Target, a ribbon-helix-helix protein CopG domain-containing protein from Acidobacteriota (possibly one domain of it): MAILDTETTAISEADRAANRVCPVTVKLTQEEHRAVTEHAEELGQARSEWMRDVILRELQTSSNDPLLEEVVGIRLLLINVLRPLAGGQQIAAEAFDKLLEHVGTRKQEIVQKMVSARRT

Starting design, a 66-residue minibinder: SPAVIAFLNGAADDLEDVMAFYRKKISDLENAGDDDEEEIEKSKTALAILQDIYARTLRTVAMALN

Predicted complex (target, then binder):
């Protein structure tokens, strides 16, 4: 199996030991390729490792962020409870239960928009 | 995240202040005689709602520390 001995393969011994055996190829313009290479060098990171991290992070863009969801949920509850109370209004227990249900859905939608925007 | 924990603790502290306001209001109304039964029930409902939000805030602090 001499063909597998070429140093031009995309799979190194370090990649094989980490079970990273599936190469992926993209074609970039020369300018794009330079930008990617320079960016990885500025980070002190191998280009392939940086690309892997970016791909995995993008795959998790729609992943759960339960802490952020709960923080957004608390904000929504505070706004929708404190505003009526400051106006001297009554909040019925049933109305609060409906608010909780609405917030449960709305917080997920808000976080999904934040994650899709890839906040920096 | 320290910033998230600081925000949640600040929210919890503010909720404690608002809950204390309602506890005092309820006490004053009950002690005054000729109390407004409707206003007492409204204030108790508001207090219960704020307590629920406070409990959720504390659980979220615990989540953030984990």
């Amino acid at each position: 199996m001499a063909i597998l001995d070429t140093e031009t393969t995309a799979i190194s011994e370090a990649d094989r030991a980490a079970n990273r055996v599936c190469p992926v190829t993209v074609k970039l313009t020369q300018e794009e390729h330079r930008a990617v290479t320079e960016h990885a060098e500025e980070l002190g990171q191998a280009r392939s490792e940086w690309m892997r991290d970016v791909i995995l992070r993008e795959l998790q863009t729609s992943s759960n962020d339960p802490l952020l969801e709960e923080v957004v949920g608390i904000r929504l509850l505070l706004i929708n409870v404190l505003r009526p109370l400051a106006g001297g209004q009554q909040i019925a227990a049933e109305a609060f239960d409906k608010l909780l249900e609405h917030v449960g859905t709305r917080k997920q939608e808000i976080v999904q928009k934040m994650v899709s925007a890839r906040r920096t | 995240s320290p910033a998230v924990i600081a925000f949640l603790n600040g929210a919890a502290d503010d909720l404690e202040d608002v809950m204390a306001f309602y506890r005092k209001k309820i006490s004053d109304l009950e002690n005054a005689g000729d109390d407004d039964e409707e206003e007492i029930e409204k204030s108790k409902t508001a207090l219960a709602i704020l307590q629920d939000i406070y409990a959720r805030t504390l659980r979220t602090v615990a989540m953030a520390l984990n």

The site is a mostly helical, hydrophobic surface running from target L67 through V71, I74, L78, V81 and L85 to F96 and L100, with a loop that contributes Q90 and I91. Binder helix 1 sets F7 and L8 against target V71, and L15 against target L78. Binder helix 2 spans the site, from K42 at the loop to A64 on target L67. All structures and binding outcomes here are computed predictions, and none comes from an experiment.

## Variant 1: D52A and A64G

Making the helix 2 replacements D52A and A64G in the starting design is predicted to weaken binding. Originally, binder D52 lies against target F96 and binder A64 against target L67, whereas the variant cannot be placed reliably. Both side chains shrink, and glycine tends to loosen a helix, so either could be responsible. The starting sequence remains the working design.

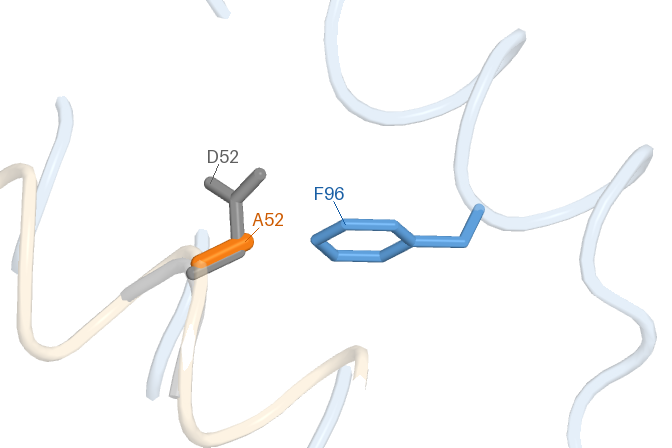
Binder D52A beside target F96, with the old side chain in gray, the new one in orange and target residues in blue. The close-ups each come from a single predicted structure, whose polar contacts are dashed; the text follows the consensus of the predictions, so the two can differ.

## Variant 2: V4I and K42G

With V4I in helix 1 and K42G in helix 2, the binder is predicted to bind much more tightly. Binder I4, like the valine before it, only grazes target L67 and V71. Binder K42 hydrogen-bonds to the backbone of target G88 and rests on Q90, while G42 keeps just a faint contact with Q90. These contacts do not explain the gain, and neither replacement can be credited alone. Both enter the working design.

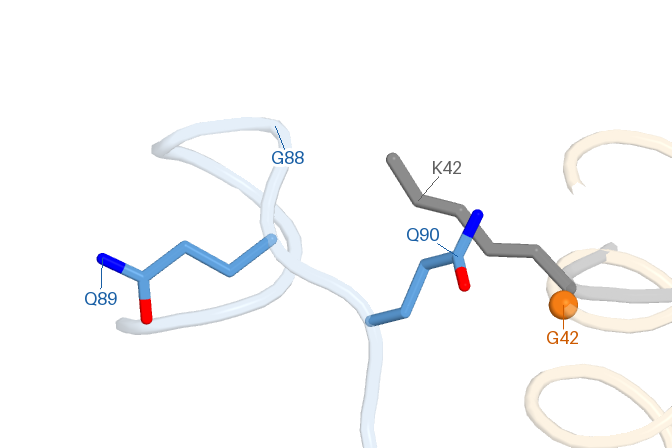
Binder K42G beside target G88, Q89 and Q90.

## Variant 3: F7L and A64L

The pair F7L and A64L is predicted to be strongly deleterious. In the working design, binder F7 meets target V71 and binder A64 meets target L67, but the variant has no dependable bound model. Both positions stay hydrophobic, which suggests a problem of shape: leucine may cover less than the ring at position 7, or take up too much room at 64. Neither is kept.

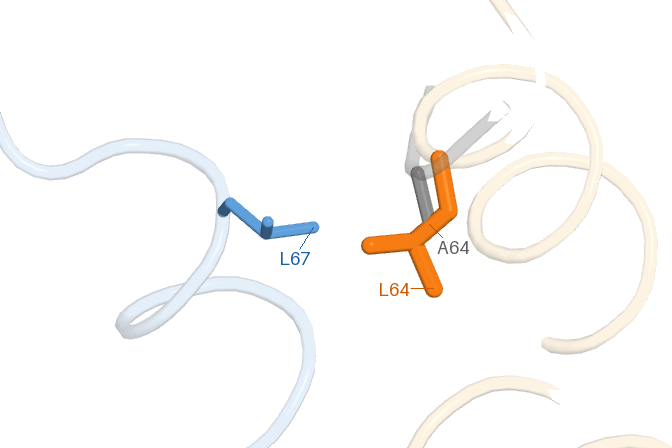
Binder A64L next to target L67.

## Variant 4: L8M

On its own, L8M in helix 1 is predicted to weaken binding greatly. Binder L8 touches target V71, and M8 keeps that contact while also reaching target I74, so the contacts do not account for the loss. Perhaps branched leucine holds the helix in place better than flexible methionine. The working design retains L8.

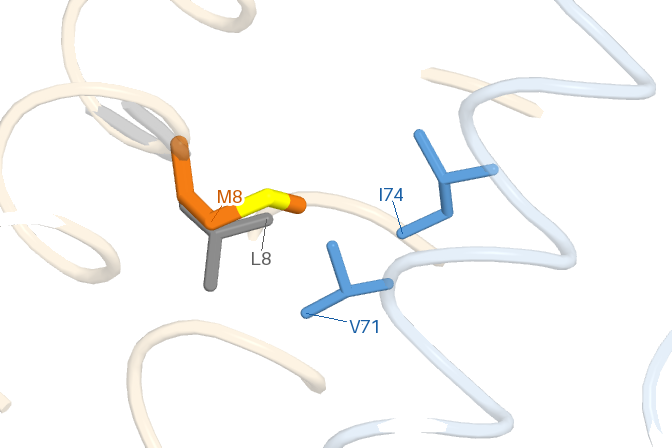
Binder L8M with target V71 and I74.

## Variant 5: D52V and A64M

A variant carrying D52V and A64M is predicted to bind far more weakly. The new side chains keep the old partners, target F96 for position 52 and target L67 for position 64. Elsewhere, however, binder F7 and L8 lose their packing against target V71, and binder R56 its packing against target L100. A longer residue at 64 may push this end of the binder away, or valine may suit helix 2 poorly. The pair is dropped.

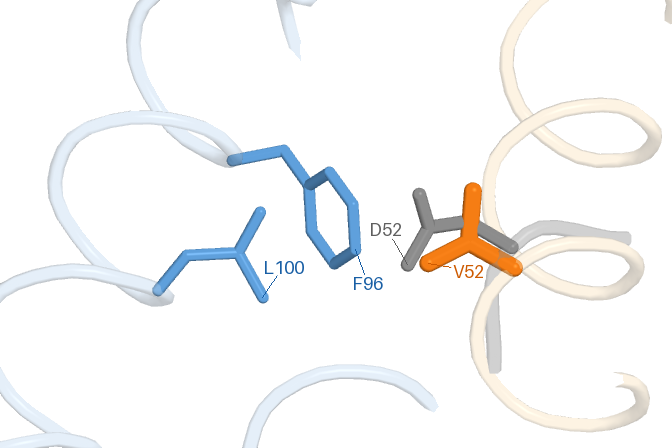
Binder D52V near target F96 and L100.

## Variant 6: D52Y and A64G

Combining D52Y with A64G is predicted to be neutral. Binder Y52 keeps the contact with target F96 and extends to L100, while G64 only brushes target L67, on which alanine rests. Binder R56 leaves target L100 for a salt bridge with target E70, which also brings it near the like charge of target K107. Broader aromatic packing and the salt bridge may be offset by that repulsion and the missing methyl group. The working design is unchanged.

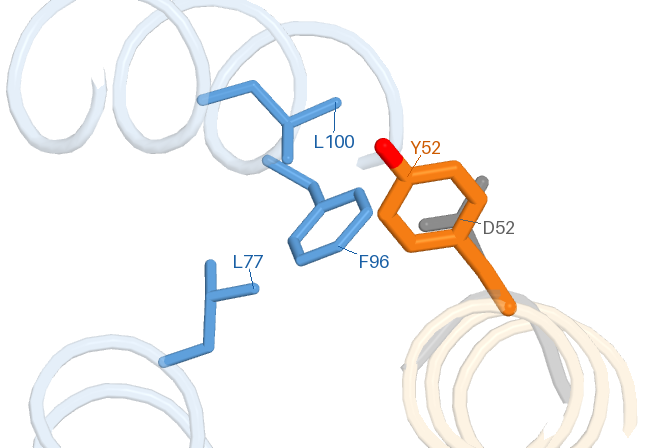
Binder D52Y with target L77, F96 and L100.

## Variant 7: G42E and D52Y

Together, G42E and D52Y are predicted to leave binding about the same. Binder E42 makes fuller contact with target Q90 than glycine does, and Y52 again covers target F96 and L100. Binder R56 again trades target L100 for a salt bridge with E70, close to K107, so that shift probably follows from the tyrosine. Meanwhile, packing is lost between binder L8 and target V71, and between binder I53 and target L78. Gains and losses appear to cancel, and neither replacement is carried forward.

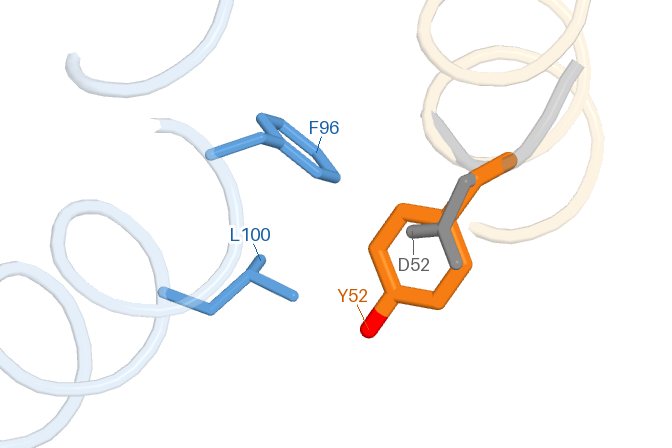
Binder D52Y beside target F96 and L100.

## Variant 8: L8Y and L50K

L8Y in helix 1 and L50K in helix 2 are predicted to weaken binding sharply. Beforehand, binder L8 sits on target V71 and binder L50 lightly touches target V81 and L82; afterwards, no trustworthy complex emerges. Tyrosine may fit poorly where even methionine is unfavorable, and lysine brings a charge to a nonpolar patch. Both leucines stay.

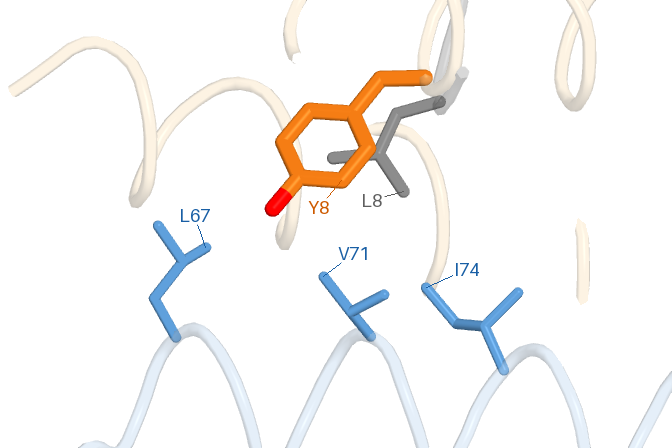
Binder L8Y, overlaid on the earlier design's pose, with target L67, V71 and I74.

## Variant 9: I5L

The single replacement I5L in helix 1 is predicted to strengthen binding. Neither residue at this position has a lasting contact with the target. Nearby, though, binder F7 gains packing against target I74 and R75, while binder I53 loses its contact with target L78. The effect is probably indirect: leucine favors helices more than isoleucine does and may adjust how helix 1 presents F7. L5 joins the working design.

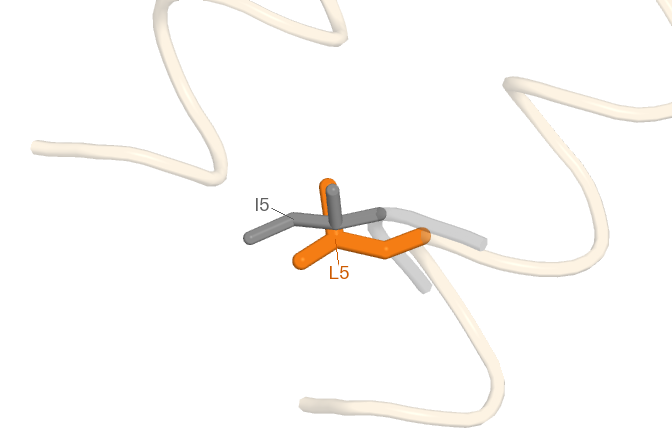
Binder I5L, with no target residue near enough to be drawn.

## Variant 10: I4W and A64Y

With I4W and A64Y, near opposite ends of the chain, the binder is predicted to bind much more weakly. Binder I4 skims target L67 and V71, and binder A64 lies against the same L67. The variant's placement is uncertain, but two large rings directed at one patch could well crowd it. Both replacements are discarded.

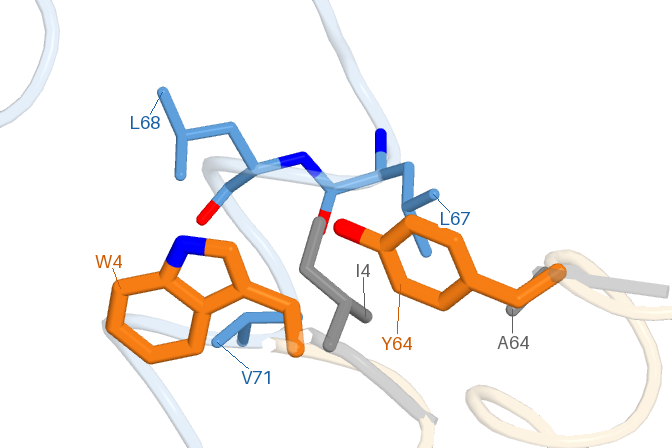
Binder I4W and A64Y, overlaid on the earlier design's pose, with target L67, L68 and V71.

## Variant 11: L50N and A64Y

Pairing L50N with A64Y in helix 2 is predicted to be highly deleterious. In the current working design, binder L50 rests on target L85 and binder A64 on target L67; the variant yields no reliable arrangement. Asparagine is a short, polar partner for a leucine, and tyrosine again adds bulk at 64, so the cause could lie at either position. Neither is adopted.

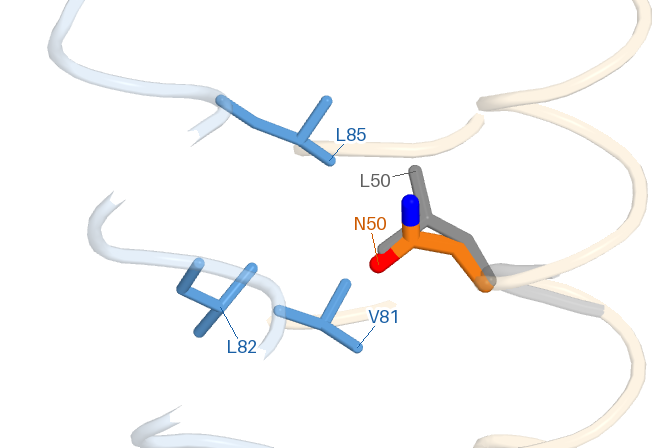
Binder L50N, overlaid on the earlier design's pose, with target V81, L82 and L85.

## Variant 12: T45W and R56Y

The helix 2 replacements T45W and R56Y are predicted to weaken binding severely. Binder T45 fits against target A93 and binder R56 against target L100, and no convincing bound structure remains once they are replaced. Tryptophan may be too large for the space by A93, or a rigid tyrosine may be unable to follow the path of arginine's flexible chain. The working design keeps T45 and R56.

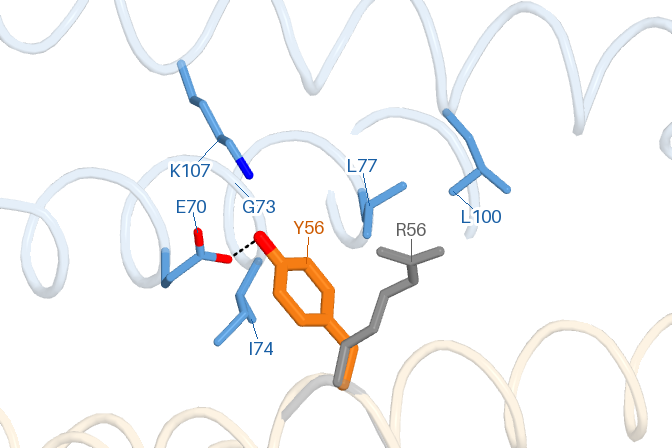
Binder R56Y among target E70, G73, I74, L77, L100 and K107.

## Variant 13: D14L and V61R

D14L in helix 1, together with V61R in helix 2, is predicted to be beneficial. Binder D14 has no stable target partner, whereas L14 packs against target L82 and extends the hydrophobic interface. Position 61 makes no persistent target contact as either residue. The new leucine contact is the more visible explanation, although arginine could help through helix stability or surface polarity. Both pass into the working design.

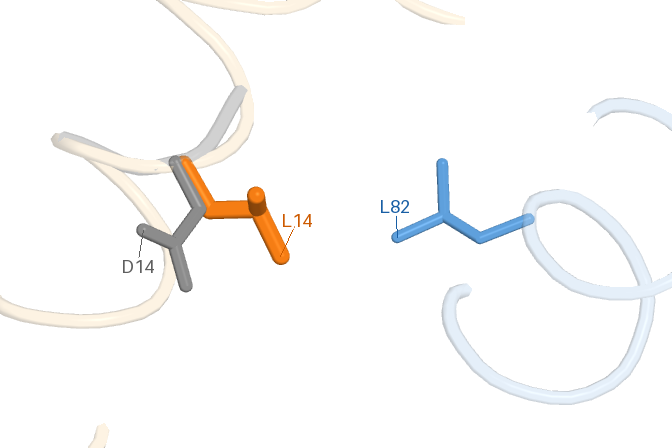
Binder D14L beside target L82.

## Variant 14: L50I

L50I is predicted to have essentially no effect on binding. Leucine and isoleucine at this helix 2 position both lie against target L85. The contact seems to tolerate different branching when size and hydrophobicity are preserved. L50 stays in the working design.

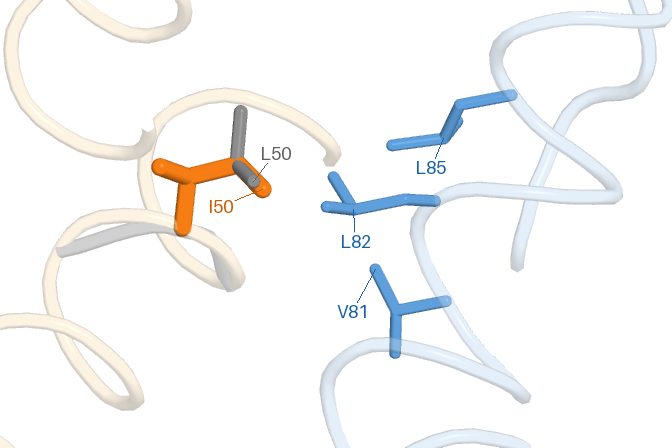
Binder L50I with target V81, L82 and L85.

## Variant 15: R56G

With R56G alone, the binder is predicted to bind far more weakly. Binder R56 now makes only glancing contact with target I74, L77 and L100, yet without it the complex cannot be modelled with confidence. Such light contacts hardly explain so large a loss. Glycine may destabilize helix 2, as well as uncovering the nonpolar surface beneath arginine's long chain. R56 is retained.

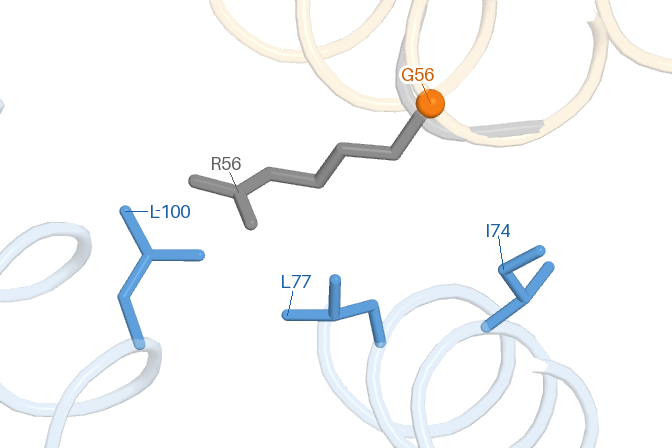
Binder R56G near target I74, L77 and L100.

## Variant 16: E38R and L50K

Introducing E38R and L50K into helix 2 is predicted to weaken binding greatly. Binder E38 just reaches target Q90, while R38 has no consistent partner. Binder K50 lies against target V81, where leucine meets L85. Packing is also lost between binder A46 and target L85, and between binder I49 and target I91. A charge at 50 plausibly disturbs this hydrophobic cluster, though a contribution from E38R cannot be excluded. Neither is kept.

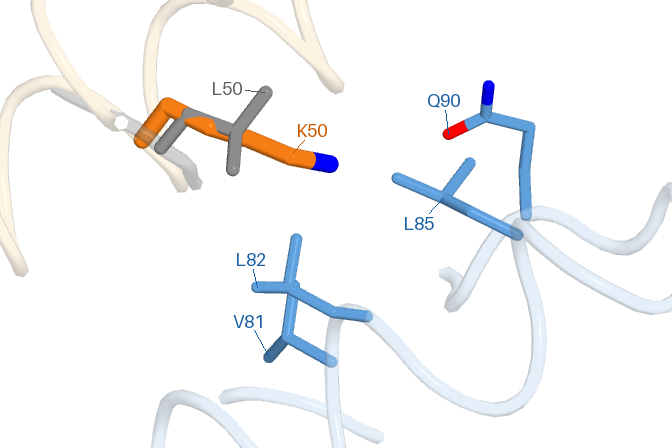
Binder L50K with target V81, L82, L85 and Q90.

## The final design

The best design overall is variant 13, which carries V4I, I5L, D14L, K42G and V61R and is predicted to bind much more tightly than the start.

Final sequence: SPAILAFLNGAADLLEDVMAFYRKKISDLENAGDDDEEEIEGSKTALAILQDIYARTLRTRAMALN

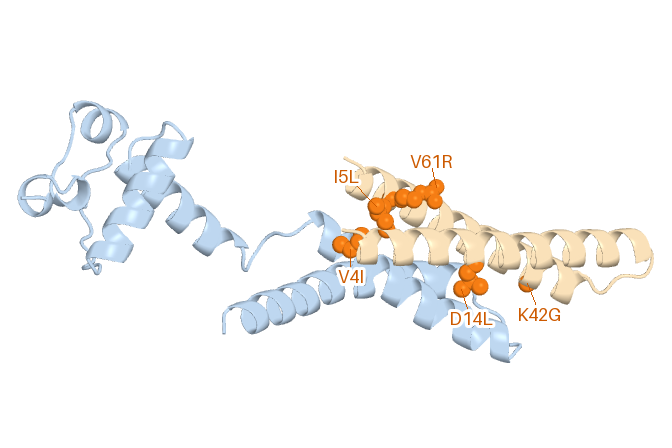
The whole final complex, with the target in pale blue, the binder in pale orange and side chains that differ from the start as orange spheres.

## What the target wants from a binder

The predictions favor a continuous hydrophobic face across both binder helices. On helix 1, aromatic F7 covers target V71, I74, R75 and L78, while aliphatic I4, L8, L14 and L15 meet target L67, V71, L82 and L78, respectively, and Y22 meets target L85. Leucine is preferred to methionine at binder position 8, and to isoleucine at position 5, outside the interface.

On helix 2, I49 and I53 pack around target V81 and F96, A46 meets target L85, and T60 and M63 meet target E70, although none of these is varied. Binder position 50 suits leucine or isoleucine, and position 56 favors its long arginine over glycine. Position 52 accommodates aspartate or tyrosine against target F96. The hydrogen bond from binder K42 to the target loop appears dispensable, at least alongside V4I.

The predictions also favor keeping binder position 64 small, since every variant with leucine, methionine or tyrosine there is predicted to bind much more weakly. They likewise argue against polar or charged residues at 50 and tryptophan at 4 or 45. Each of these cautions rests on paired replacements, so they are less certain than the case for keeping L8 and R56.